# Editing an antibody Fv against a phosphocarrier protein kinase/phosphorylase

The target is the nitrogen regulation associated phosphocarrier protein kinase/phosphorylase of Enterobacteriaceae, possibly a single domain of it.

Target (residues unprefixed): MASIYDSLHPAMLRALSMIAQEAEKHGLDLRLCGEMAGDPMCVAILIGLGYRHLSMNGRSVARVKYLLRHIDFEDAQTLARRSLEAQMATEVRHQVAAFMERRGMGGLIRGGL

Starting Fv (heavy chain H:, light chain L:, each numbered sequentially): VH: DVQLQESGPSLVKPSQTLSLTCSVTGDSVTNYFWSWIRKFPGNRLEYMGYVLNEGDSLYNPSLKSRISITRDTSKNQYYLDLNSVTTEDTATYYCANVGSDYWGQGTLVTVSA VL: DIVLTQSPATLSVTPGNSVSLSCRASQSIYNELHWYQQKSHESPRLLIKFAKTLVSGIPSRFSGSGSGTDFTLSINSVETEDFGMYFCQQGLSAVLTFGGGTKLEIK

Backbone model:
Amino acid sequence: MASIYDSLHPAMLRALSMIAQEAEKHGLDLRLCGEMAGDPMCVAILIGLGYRHLSMNGRSVARVKYLLRHIDFEDAQTLARRSLEAQMATEVRHQVAAFMERRGMGGLIRGGL
Amino acid sequence: DVQLQESGPSLVKPSQTLSLTCSVTGDSVTNYFWSWIRKFPGNRLEYMGYVLNEGDSLYNPSLKSRISITRDTSKNQYYLDLNSVTTEDTATYYCANVGSDYWGQGTLVTVSA
Amino acid sequence: DIVLTQSPATLSVTPGNSVSLSCRASQSIYNELHWYQQKSHESPRLLIKFAKTLVSGIPSRFSGSGSGTDFTLSINSVETEDFGMYFCQQGLSAVLTFGGGTKLEIK
């Protein structure tokens, strides 16, 4: 049941990827707001998918801002590409957890759980 | 200064459940993603799985029907349960965070009649 | 799914000489390759992350190189404390995997 509503479900990520590709193709400004945009775990993947304009509540801003300044874009693209191939949301969560921990950014997501 | 310590039995009989505890000191178990890794005789390492929070774990497919990784925030511990063990489960078991910066000392578990 | 093949399985060296240890991935893992040392009766210790980044506190005689499928751990002027097992680990897939290890032993 919890996995049905998980923002990191591969089906959701594939839909977001399609939206990003269509926006780029038509020169449209790509924006995301809501809970995904304020969740550092989701944001790492969103950056890799091409999202640059994120709106979130004030409690999340500092952590997401830090991530945006320090994440390597090519690394984020690799993470996103891998997440689109995943079968389950838990697989994606593991990918992001390992990605963030190894880059010294684990604190951004540990405090959010 | 995060420190990890494994505890549990050193000898388990075939068909029983192997249960190990990792005690975490120096920070809260809720601030980290935690894994179990085992080293077989012959020096092969196997990543067993990881827990994010209650009810959210990912396991190595080779173990998925037999393994459970859980945590207890009130005791600052997380656990491994491996059901229906055989002699092939004889290994040194390590707790570690997902980024693998912190490792326990390891505990040898022998599965023998 | 991603297989890491380490070679050689055993490497004998006289202290003071330099060595290189190889790790080959069955498919591209970009820079998501990490190196660990495990001495007898100790837990593994992370040496190198992301193929090339030396972990804080690890001696500068250790270095890593490579990307994609071919990776190398180099130890310049091996010291007696360096003998033990060395493992590579890929961090790309959700289920992490380790190479089979290289034993570094005194010649």
């Amino acid at each position: 049941m919890a996995s049905i509503y998980d923002s990191l479900h591969p089906a959701m990520l594939r839909a977001l990827s399609m939206i990003a590709q269509e926006a780029e193709k038509h020169g449209l400004d790509l924006r995301l707001c809501g809970e995904m945009a304020g969740d550092p775990m989701c944001v790492a993947i969103l950056i890799g998918l091409g999202y640059r304009h994120l709106s979130m509540n004030g409690r999340s801003v500092a952590r997401v801002k830090y991530l945006l300044r320090h994440i390597d874009f090519e690394d984020a693209q690799t993470l996103a590409r891998r997440s689109l191939e995943a079968q389950m949301a838990t697989e994606v969560r593991h990918q992001v957890a390992a990605f963030m921990e190894r880059r010294g950014m684990g604190g951004l997501i540990r405090g959010g759980l | 200064d995060v420190q990890l310590q494994e505890s549990g039995p050193s000898l388990v009989k075939p068909s029983q459940t192997l249960s190990l505890t990792c005690s975490v000191t120096g920070d809260s178990v809720t601030n980290y993603f935690w894994s179990w890794i085992r080293k077989f005789p012959g020096n092969r390492l196997e990543y067993m799985g990881y827990v994010l929070n209650e009810g959210d774990s990912l396991y190595n497919p080779s173990l998925k029907s037999r393994i459970s990784i859980t945590r207890d925030t009130s005791k600052n511990q997380y656990y491994l349960d491996l059901n229906s063990v055989t002699t092939e489960d004889t290994a040194t078991y390590y707790c570690a965070n997902v980024g693998s910066d912190y490792w326990g000392q390891g505990t040898l578990v022998t599965v023998s009649a | 799914d991603i297989v890491l093949t380490q070679s050689p399985a055993t490497l004998s060296v006289t202290p003071g000489n330099s060595v290189s240890l190889s790790c080959r991935a069955s498919q591209s893992i970009y820079n998501e390759l990490h190196w660990y040392q495990q001495k007898s009766h100790e837990s593994p210790r992370l040496l190198i992350k992301f193929a090339k980044t030396l972990v804080s506190g690890i001696p500068s005689r250790f270095s890593g190189s490579g990307s994609g499928t071919d990776f190398t751990l180099s130890i310049n002027s091996v010291e007696t404390e360096d003998f033990g097992m060395y493992f590579c680990q890929q961090g790309l897939s959700a289920v992490l995997t380790f190479g089979g290890g290289t034993k570094l032993e005194i010649k």

Every structure and binding effect described here is predicted by computation, not measured.

## Variant 1

Q: What comes of leucine in place of H:Tyr32 (CDR-H1) and glutamate in place of L:Phe50 (CDR-L2)?

A: The calculation disfavors the pair, and the starting design remains the template, the best so far. H:Tyr32 only grazes Arg110, while L:Phe50 lies against Arg102 and Arg103. Glutamate complements their charge but offers no flat face for them to rest on. That may matter, though the variant cannot be placed reliably.

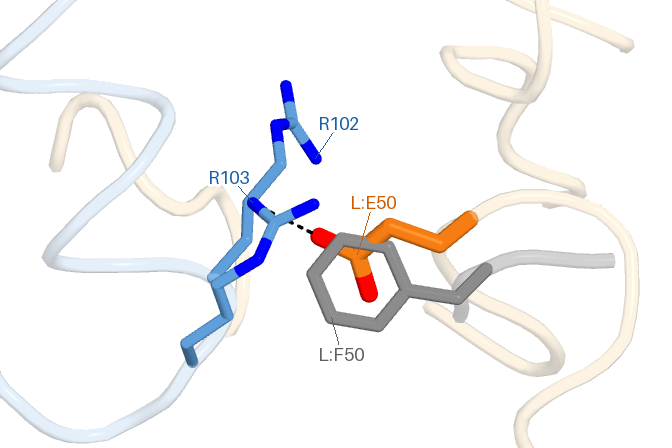
Glutamate in place of L:Phe50 near Arg102 and Arg103, with the old side chain gray, the new one orange and target residues blue. In every panel, a dashed line is a polar contact in that particular model; only those that persist from model to model count as bonds in the text.

## Variant 2

Q: How does glutamine in place of H:Tyr50 (CDR-H2) fare?

A: It is strongly disfavored. The tyrosine rests against His94, and with glutamine no dependable binding arrangement emerges. This lone edit suggests that a flexible amide cannot stand in for the broad ring.

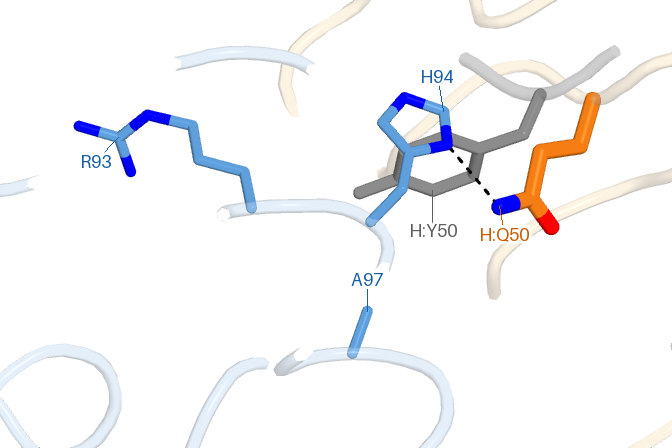
Glutamine in place of H:Tyr50, with Arg93, His94 and Ala97.

## Variant 3

Q: What about phenylalanine in place of L:Leu92 (CDR-L3)?

A: The calculation has no real preference, so leucine stays. Leucine skims Thr78 and Arg82, whereas phenylalanine presses against both and hydrogen-bonds to Arg82 through its own backbone. Closer contact alone brings no predicted gain.

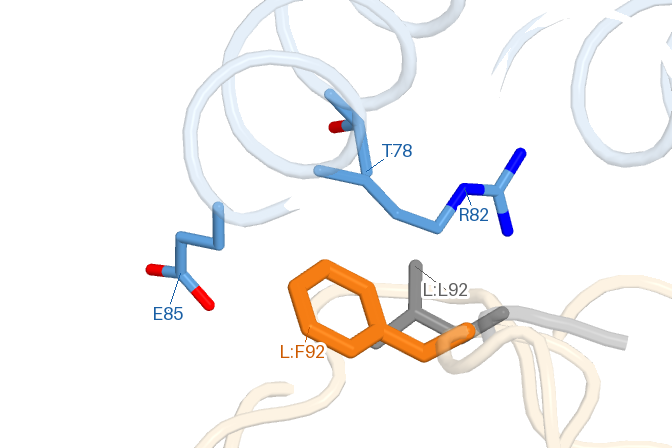
Phenylalanine in place of L:Leu92, with Thr78, Arg82 and Glu85.

## Variant 4

Q: What follows from tyrosine in place of H:Asn31 (CDR-H1), with phenylalanine in place of H:Tyr50 and arginine in place of H:Leu58 (both CDR-H2)?

A: The set is disfavored and dropped. In the template, the H:Asn31 backbone hydrogen-bonds to Arg110, and the other two residues lie against His94. Removing a hydroxyl and adding a charge could disturb that patch, but the new pose is too uncertain to tell.

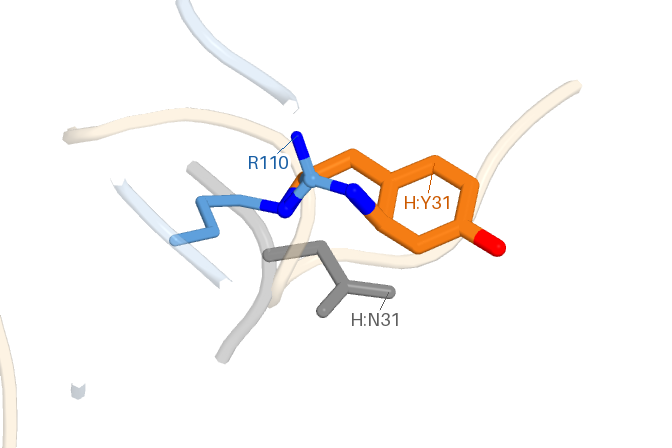
Tyrosine in place of H:Asn31, with Arg110.

## Variant 5

Q: How about glutamate in place of L:Phe50 with leucine in place of L:Ala94 (CDR-L3)?

A: The calculation heavily disfavors them, and yields no trustworthy pose. The ring against Arg102 and Arg103 is gone, and leucine adds bulk where alanine brushes Gln95. Both variants carrying L:Glu50 lose ground, which casts suspicion on it without isolating it.

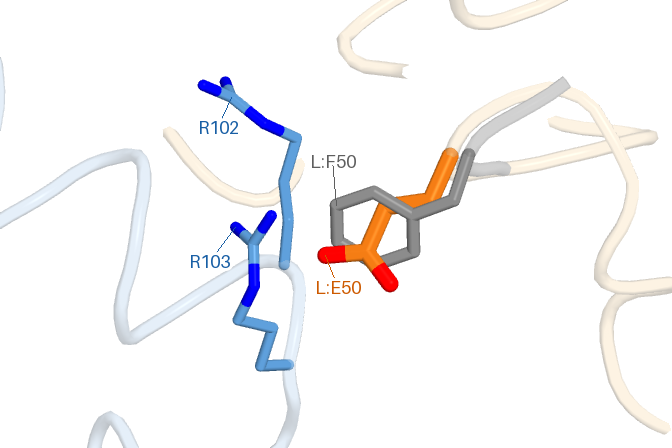
Glutamate in place of L:Phe50, laid onto the template's pose beside Arg102 and Arg103.

## Variant 6

Q: What is the effect of aspartate in place of both H:Tyr32 and H:Leu52 (CDR-H2), plus glutamine in place of L:Ser93 (CDR-L3)?

A: This combination is disfavored. The original residues lightly touch Arg110, Arg93 and Arg82, respectively. Acids might seem suited to such neighbors, but the variant's placement is unresolved, and the contacts do not explain the loss.

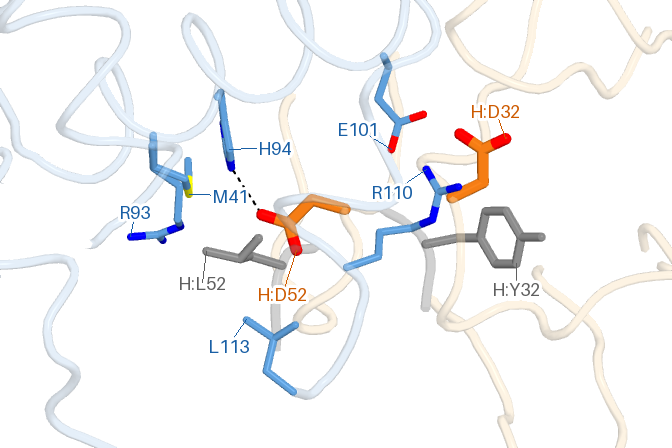
Aspartate in place of H:Leu52 and H:Tyr32, with target residues including Arg93, His94, Glu101 and Arg110.

## Variant 7

Q: What comes of lysine in place of H:Leu58, glycine in place of H:Asn97 (CDR-H3) and phenylalanine in place of L:Tyr30 (CDR-L1)?

A: They are disfavored by a wide margin. In the template, H:Leu58 meets His94, H:Asn97 grazes Glu101, and L:Tyr30 covers Thr78 and hydrogen-bonds to Arg81. Phenylalanine lacks the hydroxyl, and glycine may loosen its loop, but no credible pose is available to check either idea.

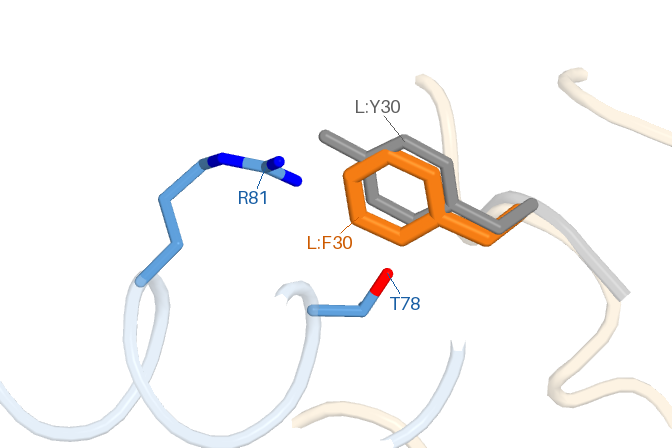
Phenylalanine in place of L:Tyr30, laid onto the template's pose beside Thr78 and Arg81.

## Variant 8

Q: How does histidine in place of H:Tyr32 fare?

A: It is neither favored nor disfavored, and is not kept. Tyrosine skims Arg110, and histidine skims both Arg110 and Glu101, so either ring seems peripheral. New contacts of H:Asn53 with Leu113 and L:Leu92 with Arg82 bring no net benefit.

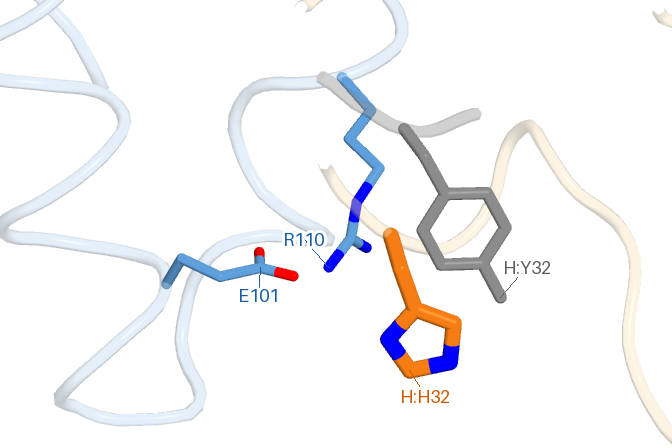
Histidine in place of H:Tyr32, with Glu101 and Arg110.

## Variant 9

Q: What about arginine in place of L:Asn31 (CDR-L1)?

A: The calculation favors it, making this the new template. Asparagine hardly reaches Asp75, but the longer, positive arginine forms a salt bridge with it. That probably outweighs like charges lying close: L:Arg31 by Arg103, and L:Glu32 by Asp75. Meanwhile, Arg102 trades its hydrogen bond with the L:Gly91 backbone for one with L:Gln89, and L:Leu92 settles against Arg82.

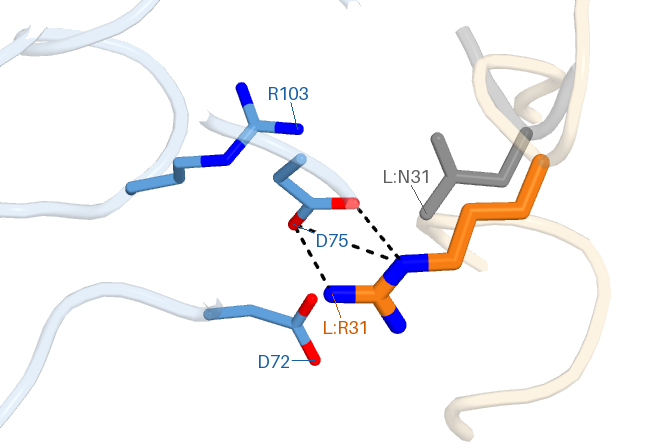
Arginine in place of L:Asn31, with Asp72, Asp75 and Arg103.

## Variant 10

Q: What follows from glycine in place of H:Ser100 (CDR-H3), asparagine in place of L:Glu32 (CDR-L1) and tryptophan in place of L:Phe50?

A: The trio is sharply disfavored. All three sit by Arg102 or Arg103 in the template. Asparagine cannot keep the salt bridge from L:Glu32 to Arg103, tryptophan may crowd both arginines, and glycine removes a faint contact with Arg102. With the pose in doubt, these remain possible causes only.

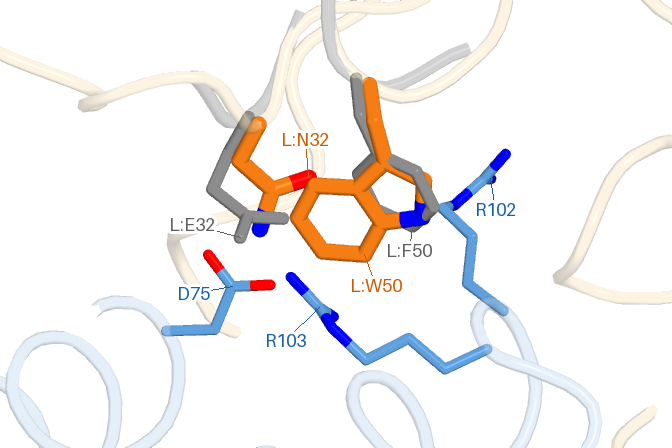
Tryptophan in place of L:Phe50 and asparagine in place of L:Glu32, laid onto the template's pose beside Asp75, Arg102 and Arg103.

## Variant 11

Q: How about leucine in place of H:Phe33 (CDR-H1), alanine in place of H:Leu58 and tyrosine in place of L:Leu92?

A: Favored by the calculation, all three enter the template. H:Leu33 keeps the contacts with Ala97 and Glu101, including its backbone hydrogen bond to Glu101, but gives up Ile109, Arg110 and Leu113. H:Ala58 still meets His94, while H:Leu52 loses Ala97. L:Tyr92 adds contact with Thr78 and a backbone hydrogen bond to Arg82, much as phenylalanine does without benefit in variant 3. The smaller heavy-chain residues may ease the fit, but no edit can be credited alone.

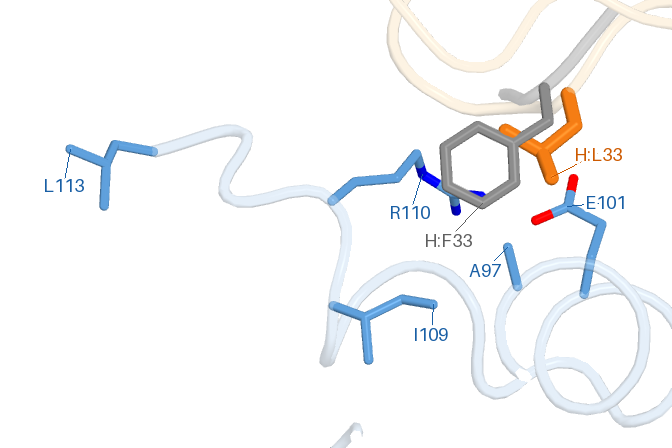
Leucine in place of H:Phe33, with Ala97, Glu101, Ile109, Arg110 and Leu113.

## Variant 12

Q: What is the effect of valine in place of H:Gly99 (CDR-H3)?

A: The calculation disfavors it, so glycine stays. Glycine just brushes Glu101, while valine presses on Glu101 and Arg102. A branched, nonpolar group may strain the loop or shield these charges from water without offering them a partner.

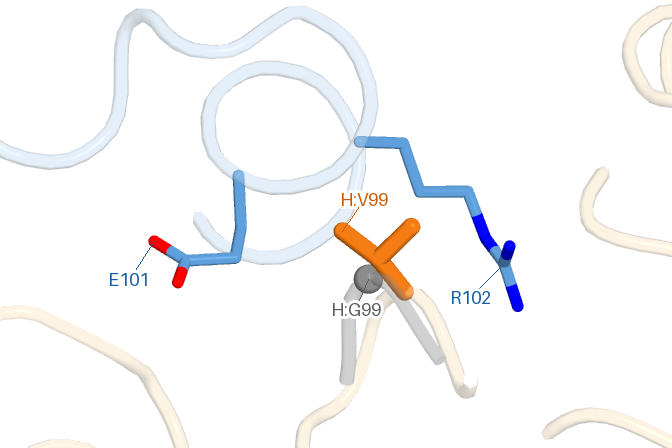
Valine in place of H:Gly99, with Glu101 and Arg102.

## Variant 13

Q: What comes of serine in place of H:Gly99 and aspartate in place of L:Ser93?

A: This pair is favored and joins the template. Two faint contacts become specific: H:Ser99 hydrogen-bonds to the Glu101 backbone, and L:Asp93 forms a salt bridge with Arg82. L:Tyr92 exchanges its backbone bond to Arg82 for a hydrogen bond to Glu85, and H:Tyr50 gains contact with Ala98. Serine, unlike valine, is small and polar, which may suit this spot, though aspartate could account for the gain.

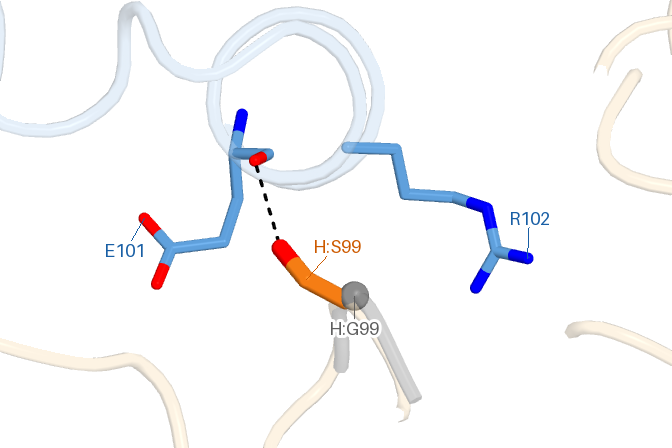
Serine in place of H:Gly99, with Glu101 and Arg102.

## Variant 14

Q: How does phenylalanine in place of H:Leu52 fare?

A: The calculation rates it level with the template, which stands. Both side chains lie against Arg93 and Ala97. The ring also reaches Met41, and H:Asp56 nestles against His94, so there appears to be room for bulk but little reward.

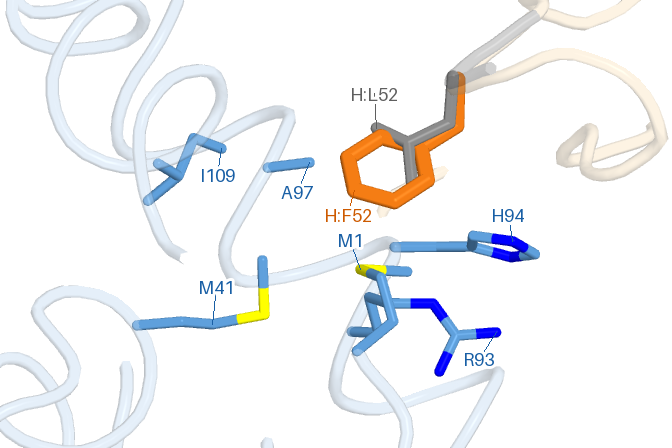
Phenylalanine in place of H:Leu52, with target residues including Met41, Arg93 and Ala97.

## Variant 15

Q: What about alanine in place of both H:Ser57 (CDR-H2) and L:Leu96 (CDR-L3), with leucine in place of L:Tyr92?

A: The result is about even, and the edits are not adopted. H:Ala57 grazes His94 as serine does. L:Leu92 retains Arg82 but loses Thr78 and Glu85, L:Ala96 largely withdraws from Arg102, and H:Val98 loses Ala98. New hydrogen bonds from the backbones of L:Asp93 and L:Ala94 to Arg102 may compensate.

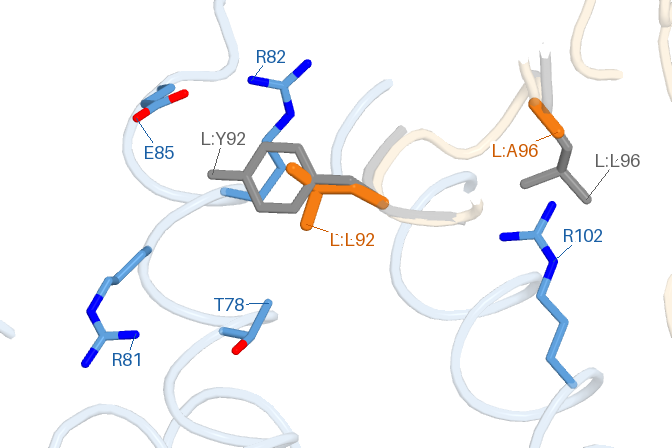
Leucine in place of L:Tyr92 and alanine in place of L:Leu96, with Thr78, Arg81, Arg82, Glu85 and Arg102.

## Variant 16

Q: What follows from glutamine in place of H:Leu33?

A: Glutamine is disfavored, and leucine stays. Both contact Ala97 and Glu101, but glutamine hydrogen-bonds to the Ala97 backbone, and the backbone bond from this position to Glu101 disappears. H:Ser99 also loses its bond to Glu101, and H:Tyr50 its contact with Ala98. The amide seems to unsettle a patch better served by a nonpolar side chain.

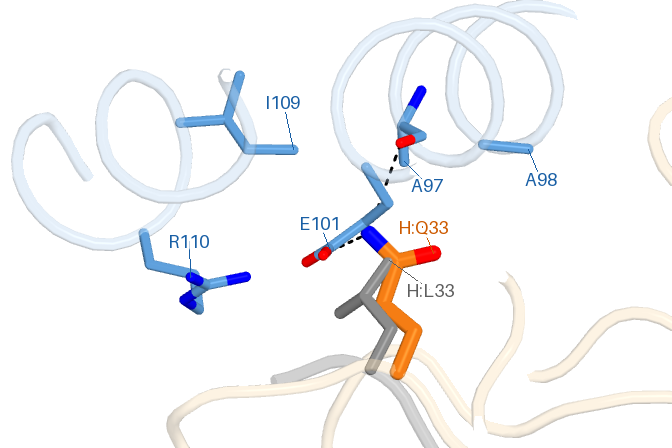
Glutamine in place of H:Leu33, with target residues including Ala97, Ala98 and Glu101.

## The final design and what the target wants

Variant 13 is the best overall, strongly favored over the start and with a confidently predicted interface. It carries H:Leu33, H:Ala58, H:Ser99, L:Arg31, L:Tyr92 and L:Asp93.

Final Fv: VH: DVQLQESGPSLVKPSQTLSLTCSVTGDSVTNYLWSWIRKFPGNRLEYMGYVLNEGDSAYNPSLKSRISITRDTSKNQYYLDLNSVTTEDTATYYCANVSSDYWGQGTLVTVSA VL: DIVLTQSPATLSVTPGNSVSLSCRASQSIYRELHWYQQKSHESPRLLIKFAKTLVSGIPSRFSGSGSGTDFTLSINSVETEDFGMYFCQQGYDAVLTFGGGTKLEIK

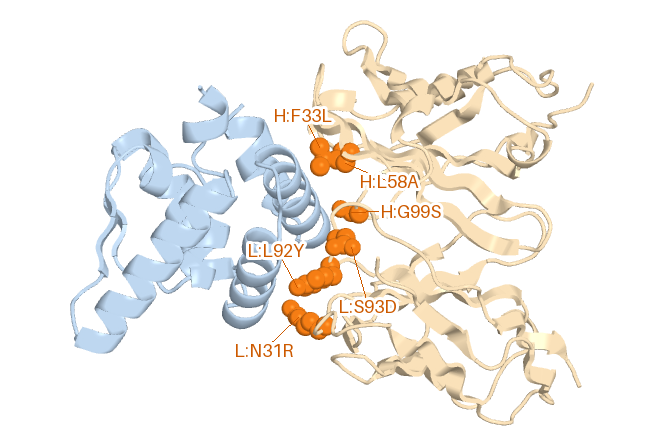
The final complex, with the target pale blue, the binder pale orange and side chains that differ from the start as orange spheres.

On this mostly helical site, the predictions favor light-chain charges matched to nearby partners: L:Arg31 with Asp75, L:Glu32 with Arg103 and L:Asp93 with Arg82. Only the arginine is tested alone. They also favor keeping L:Phe50 against Arg102 and Arg103, and L:Tyr30 against Thr78 and Arg81, although that evidence comes from combined edits.

Along the helix from His94 to Glu101, the predictions favor tyrosine at H:50 and a nonpolar residue at H:33. The best design also has a small side chain at H:58 and a small hydrogen-bond donor at H:99. Positions H:32, H:52 and L:92 tolerate the ring substitutions tried alone, without gaining from them.

The clearest things to avoid are glutamine at H:50 or H:33 and valine at H:99. Glutamate at L:50 and positive charges at H:58 are suspect, appearing only in disfavored combinations. Added contact alone is a poor guide to predicted binding.